Reshaping a minibinder for a PPC domain protein

The target, a PPC domain-containing protein from Bacillota (possibly a single domain of it): MAEFGVQRVLMGRLRRGDDILEALAGLARQHGITTGWIQLLGAVERARLAFYEQAQQVYRDFTLDEPAEILAGTGNISRLAGSDEPFVHLHLTLGDGQGRAWGGHVLEGTRVFACEYAIWVLSGPALERHPDPETGLKLWRPA

The starting 65-residue minibinder: GPEEILEALFKNGIMSAQSYDYYEQQVQSRAGGDPKKRKEYYAQYVAEFAKYLKEREKRKKKRNQ

The binder's second helix lies against target F87, H105, L107 and Y59, while its third follows a charged stretch that includes target D18, D19, E22 and E108. All structures and binding effects here come from computer prediction, not laboratory measurement.

Each step alters the running best and is compared with it. Target residues are labelled as such; the rest belong to the binder.

Step 1. What does S19T+R59F do to binding? Prediction: It enhances binding. R59 sits beside target R111, positive against positive, whereas phenylalanine rests on target G17 and R111 without that repulsion. This relief may outweigh the hydrogen bond to target E108 that position 19 gives up. Both changes carry forward.

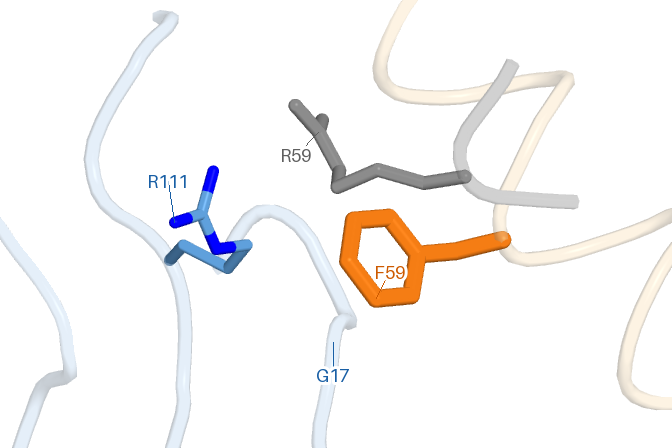
R59F beside target G17 and R111, with the old side chain gray, the new one orange and target residues blue. Here and below, any dashes link polar atoms that lie close in one sampled model; the text counts only contacts that most of the models share.

Step 2. How does binding shift, if at all, with E7K+T19S+R30Q+R63L? Prediction: It shifts downward. Leucine cannot reproduce R63's salt bridge to target D18 or its hydrogen bond to the target R16 backbone, and Q30 lets go of target V58. These losses probably outweigh S19's restored bond to target E108. Position 7 makes no lasting contact either way.

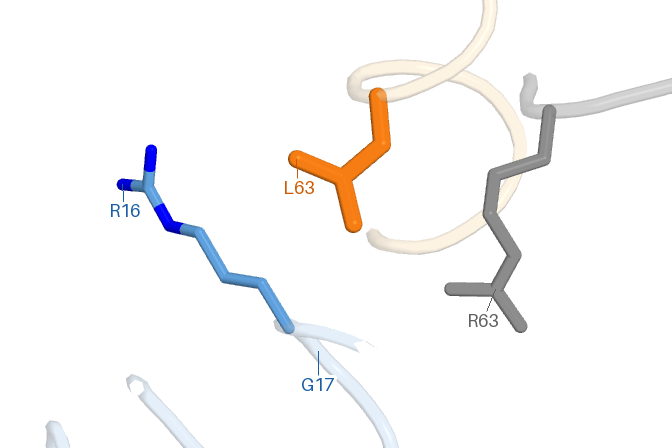
R63L near target R16 and G17, with the old binder overlaid on the new pose.

Step 3. Would F10M+R30E hurt how the binder sticks? Prediction: Yes, it is expected to hurt. Methionine still lies against target E85, but E30 only grazes target V58, and neighboring S29 loses its bond to the target Q57 backbone. Loosening this end of the second helix is a plausible cause.

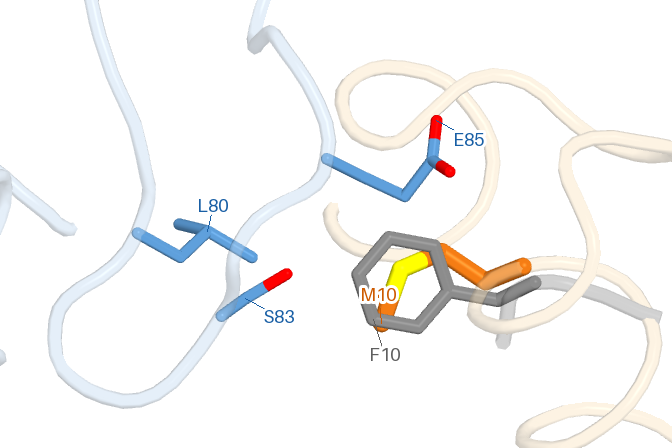
F10M with target L80, S83 and E85.

Step 4. Is Q26L+K60E a poorer binder than the running best? Prediction: Yes, a poorer binder. Leucine stays against target Y59 but lacks the amide that bonds to its backbone. E60 also brings a negative charge close to target E22. Either could be costly.

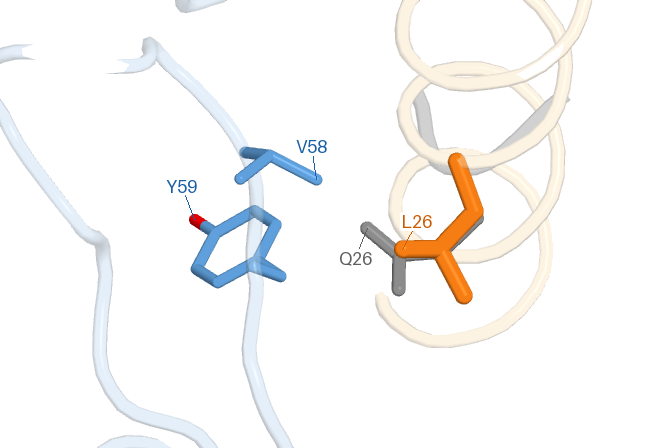
Q26L beside target V58 and Y59.

Step 5. What effect does S29L+F59D have on binding? Prediction: It greatly impairs binding. The variant cannot be placed reliably on the target, so its contacts are unknown. Leucine removes the hydroxyl that bonds to the target Q57 backbone, and aspartate removes the ring resting on target G17 and R111, possibly weakening two separate footholds.

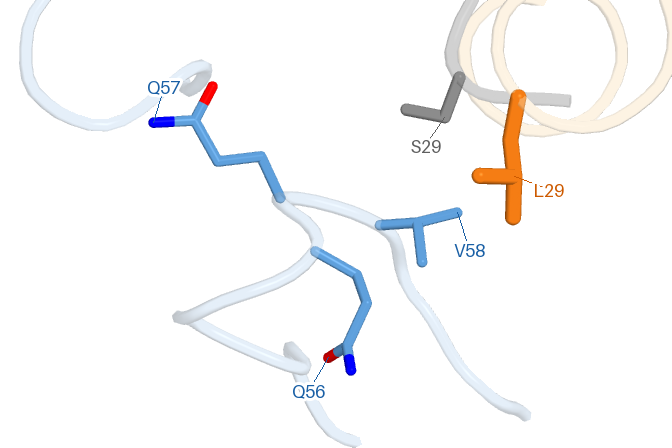
S29L with target Q56, Q57 and V58.

Step 6. Does binding shift with D21E+R56V, and which way? Prediction: It shifts downward. E21 keeps the charge and still touches target F87, but loses the salt bridge to target K138, perhaps because it is too long. Short, neutral V56 gives up arginine's contacts with target D19 and E22 and its salt bridge to target E108.

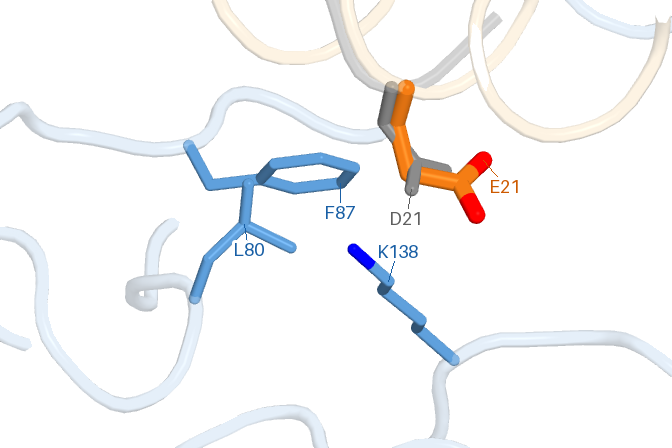
D21E among target L80, F87 and K138.

Step 7. Would Y22R+Y23I weaken the binder's hold? Prediction: No, likely no real effect. Arginine lies against target Y59 and L107 as tyrosine does, and its new salt bridge to target E108 may offset repulsion from target R48. Position 23 has only a glancing contact to lose. Neither change is kept.

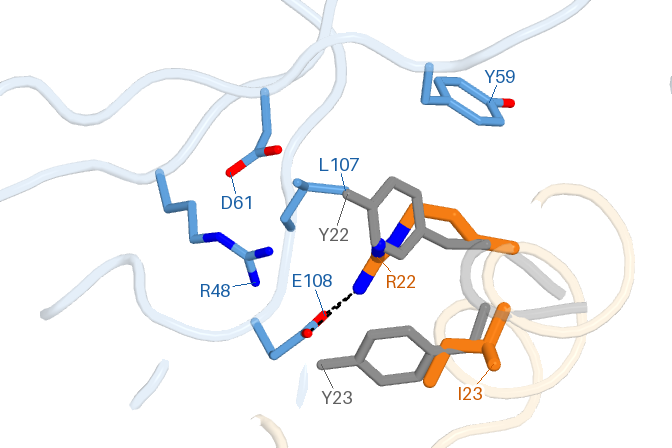
Y22R+Y23I with target R48, Y59, L107 and E108.

Step 8. Does Q18I+Y52F make a poorer binder than the running best? Prediction: Yes, a poorer one. Isoleucine still nestles against target L21, F87 and H105, but cannot make glutamine's hydrogen bonds to target H105 and the target V106 backbone. F52 likewise loses a bond to target R48. Nonpolar contact alone seems not to repay these losses.

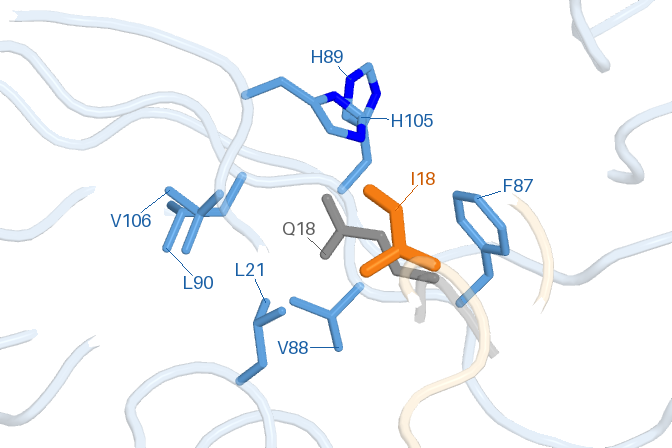
Q18I among target L21, F87, H89, H105 and V106.

Step 9. What does D21N+R63K do to binding? Prediction: It impairs binding. N21 trades the salt bridge to target K138 for a hydrogen bond. K63, though still positive, loses the links to target D18 and the target R16 backbone, suggesting that arginine's reach and forked tip matter. Q18 also loses its original hydrogen bonds.

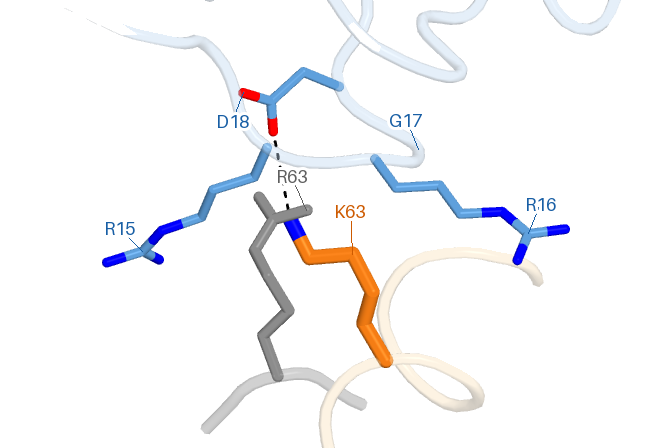
R63K beside target R15, R16, G17 and D18.

Step 10. How, if at all, does G13R+S16V shift binding? Prediction: It shifts upward. Where glycine offers almost nothing, R13 forms a salt bridge to target E85 and lies along target R29 despite their like charges. V16 settles against target E22, A25 and E108, replacing serine's faint contacts. A better-anchored loop probably explains the gain, and both changes are kept.

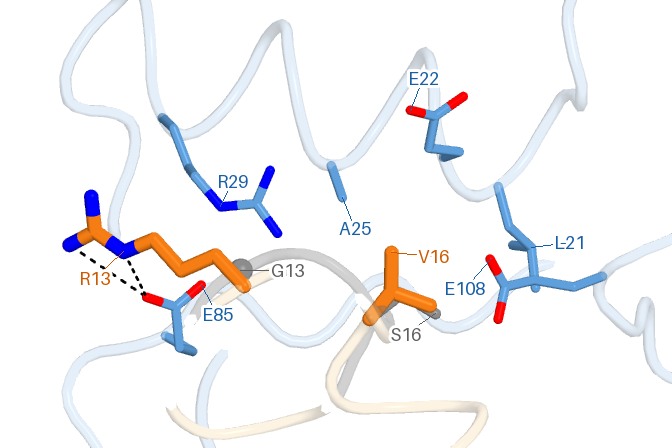
G13R+S16V with target E22, A25, R29, E85 and E108.

Step 11. Would D21Y+R30A hurt binding? Prediction: Yes, it should hurt. Tyrosine touches target F87 and bonds to the target K138 backbone, but has no charge to sustain aspartate's salt bridge. Alanine appears too short to replace R30 against target V58.

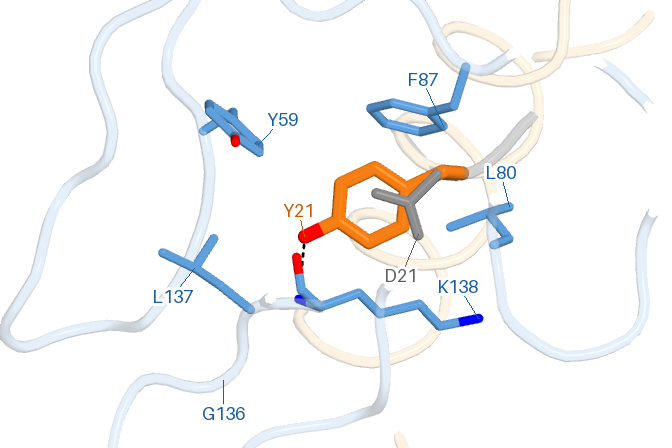
D21Y near target L80, F87 and K138.

Step 12. Is V16A+Y22L a weaker binder than the running best? Prediction: Yes, far weaker. Alanine loses valine's contacts with target E22 and A25, although its backbone bonds to target E108. L22 still meets target Y59 and L107, perhaps with less surface than tyrosine. The contacts do not fully explain so large a drop.

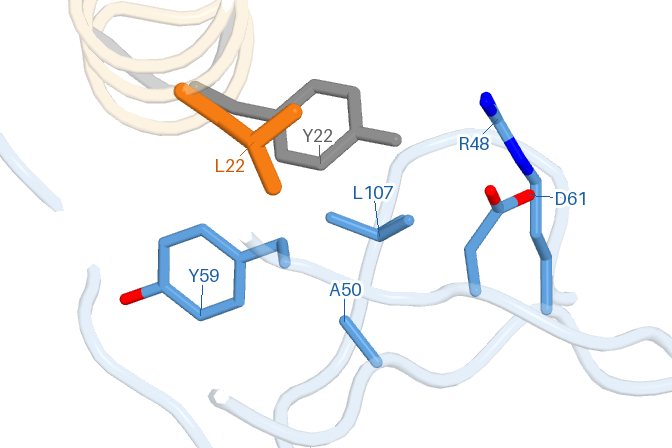
Y22L with target R48, Y59 and L107.

Step 13. What effect does Y52H+R56L have on binding? Prediction: It severely impairs binding. No dependable bound arrangement emerges. In the running best, Y52 hydrogen-bonds to target D19 and E108, while R56 forms salt bridges to target E22 and E108. Removing a positive charge from this acidic patch is a likely contributor.

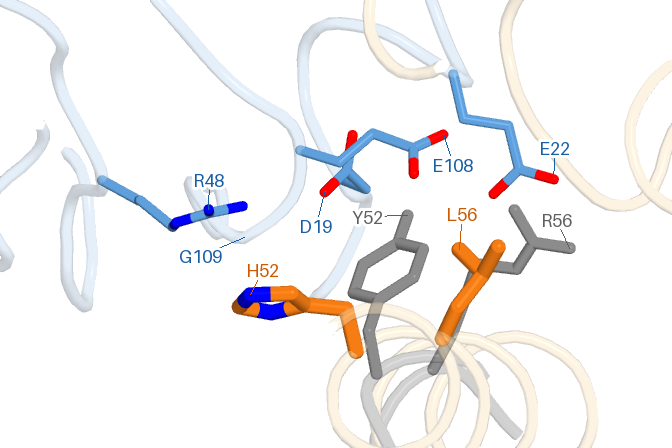
Y52H+R56L near target D19, E22, R48 and E108.

Step 14. Does binding shift with Q25H+Y52I, and which way? Prediction: It shifts upward. H25 preserves glutamine's bonds to the backbone of target Q57 and G136 and sets its ring against target Y52 and Y59, though a hydrogen bond to target Y52 goes. The binder's I52 stays on target E108 and G109 without tyrosine's hydrogen bonds, suggesting those are dispensable. Both changes carry forward.

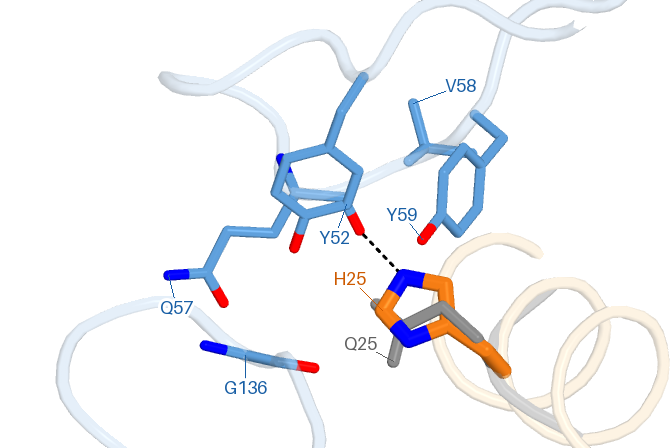
Q25H among target Y52, Q57, Y59 and G136.

Step 15. Would F10Y+I14L+R56K+E57Q hurt how the binder sticks? Prediction: No, it should actually help. Y10's hydroxyl adds a hydrogen bond to target S83. K56 keeps the salt bridge to target E108, adds one to target E22 and touches target D19. These are the likelier contributors, since position 14 only brushes the target and position 57 stays clear. All four changes are kept.

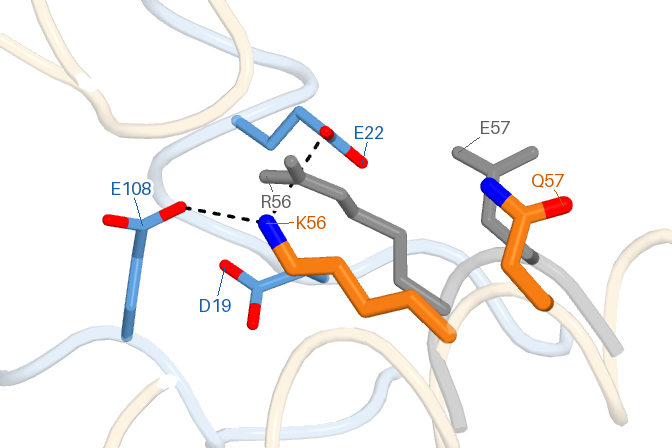
R56K+E57Q with target D19, E22 and E108.

Step 16. Is H25N+F59Q a poorer binder than the running best? Prediction: No, a roughly equivalent one. Q59 holds the same contacts with target G17 and R111, so a ring seems unnecessary there. N25 reduces histidine's packing and hydrogen bonds to light touches, and the contacts do not explain why this costs so little. The running best stays.

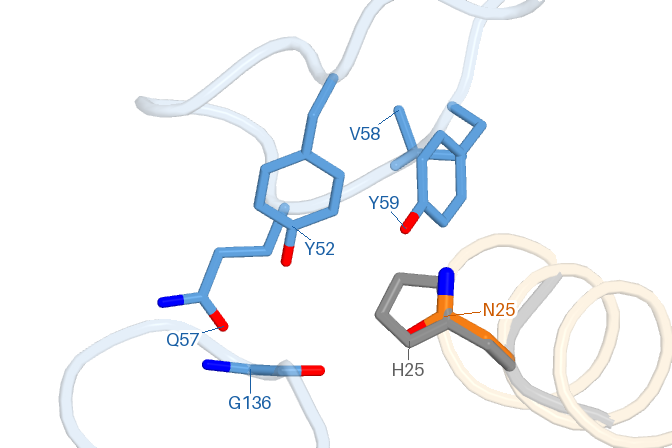
H25N near target Y52, Q57, Y59 and G136.

Step 17. What does R13W+R30M do to binding? Prediction: It greatly impairs binding. Tryptophan finds no stable contact, abandoning target R29 and the salt bridge to target E85, and Y10 also slips off that glutamate. M30 still touches target V58, though S29 no longer does. The loop change looks the likelier cause.

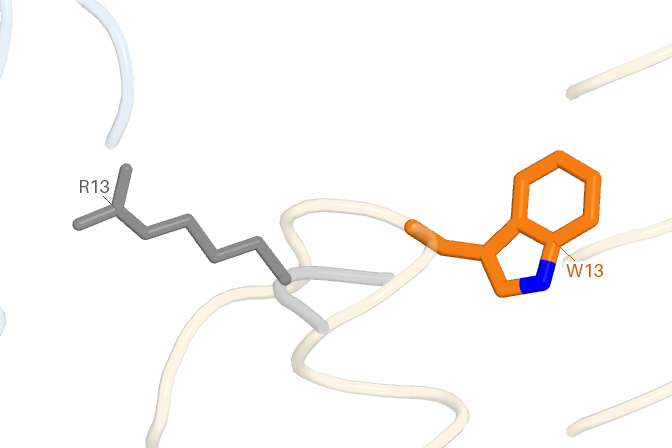
R13W, with the old binder overlaid on the new pose and no target residue close enough to draw.

Step 18. How does binding shift, if at all, with L14K+Y22L? Prediction: It shifts sharply downward. There is no trustworthy complex to inspect. L14 only skims target E108 in the running best, whereas Y22 lies against target Y59 and L107. Suspicion falls on Y22L, shared with step 12, although it is not tested alone.

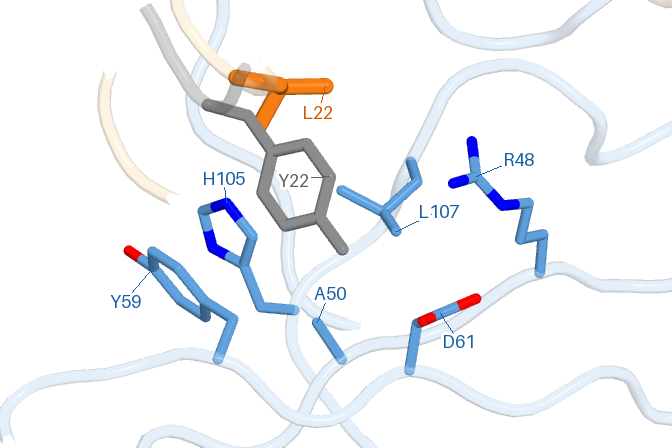
Y22L overlaid on the earlier design's pose, near target R48, Y59 and L107.

Step 19. Would Y10N+Q26I weaken the binder's hold? Prediction: Yes, it is expected to weaken it greatly. The binder's placement becomes uncertain. Asparagine may be too short to reach target S83 and E85 as tyrosine does, and isoleucine cannot supply Q26's side-chain hydrogen bond to the target Y59 backbone.

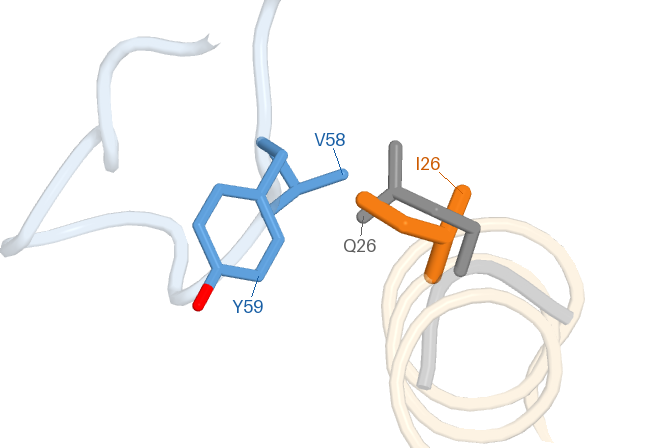
Q26I overlaid on the earlier design's pose, beside target V58 and Y59.

The best design overall comes from step 15: GPEEILEALYKNRLMVAQTYDYYEHQVQSRAGGDPKKRKEYYAQYVAEFAKILKEKQKFKKKRNQ

It carries F10Y+G13R+I14L+S16V+S19T+Q25H+Y52I+R56K+E57Q+R59F. Its interface is modelled with confidence, and it is predicted to bind far better than the starting design.

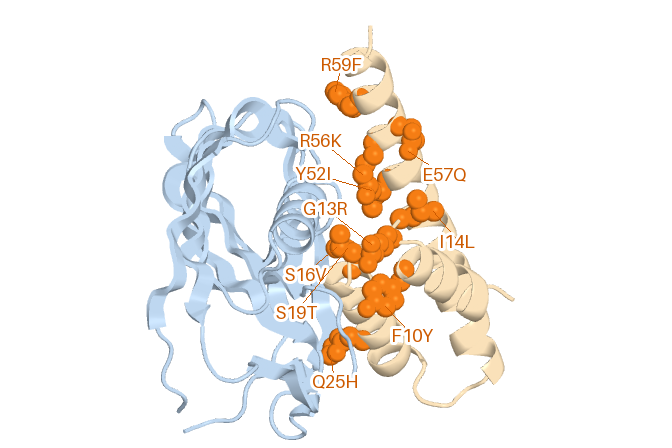
The final complex, with the target pale blue, the binder pale orange and side chains that differ from the start as orange spheres.

What does this target want from a binder? Every step combines changes, so preferences at single positions are inferences. Along the second helix, the predictions favor side chains that both pack and make polar bonds: Q18 at target H105 and V106, D21 at target K138, and H25, Q26 and S29 along the backbone of target Q57 to Y59. Position 25 also tolerates asparagine. Position 22 appears to need reach, from tyrosine or arginine, and R30 is best left against target V58.

Before that helix, the predictions favor Y10 and R13 around target E85, with compact, nonpolar V16 nearby. On the third helix, they favor a positive charge at 56 facing target E22 and E108, an uncharged phenylalanine or glutamine at 59 beside target R111, and arginine at 63 for target D18. Isoleucine suffices at 52.

The changes to avoid, by these predictions, are nonpolar replacements at 18, 26, 29 and 56, leucine at 22, tryptophan at 13, and acids at 59 or 60. Even conservative swaps such as D21E and R63K deserve caution, since they keep the charge yet lose the modelled salt bridge.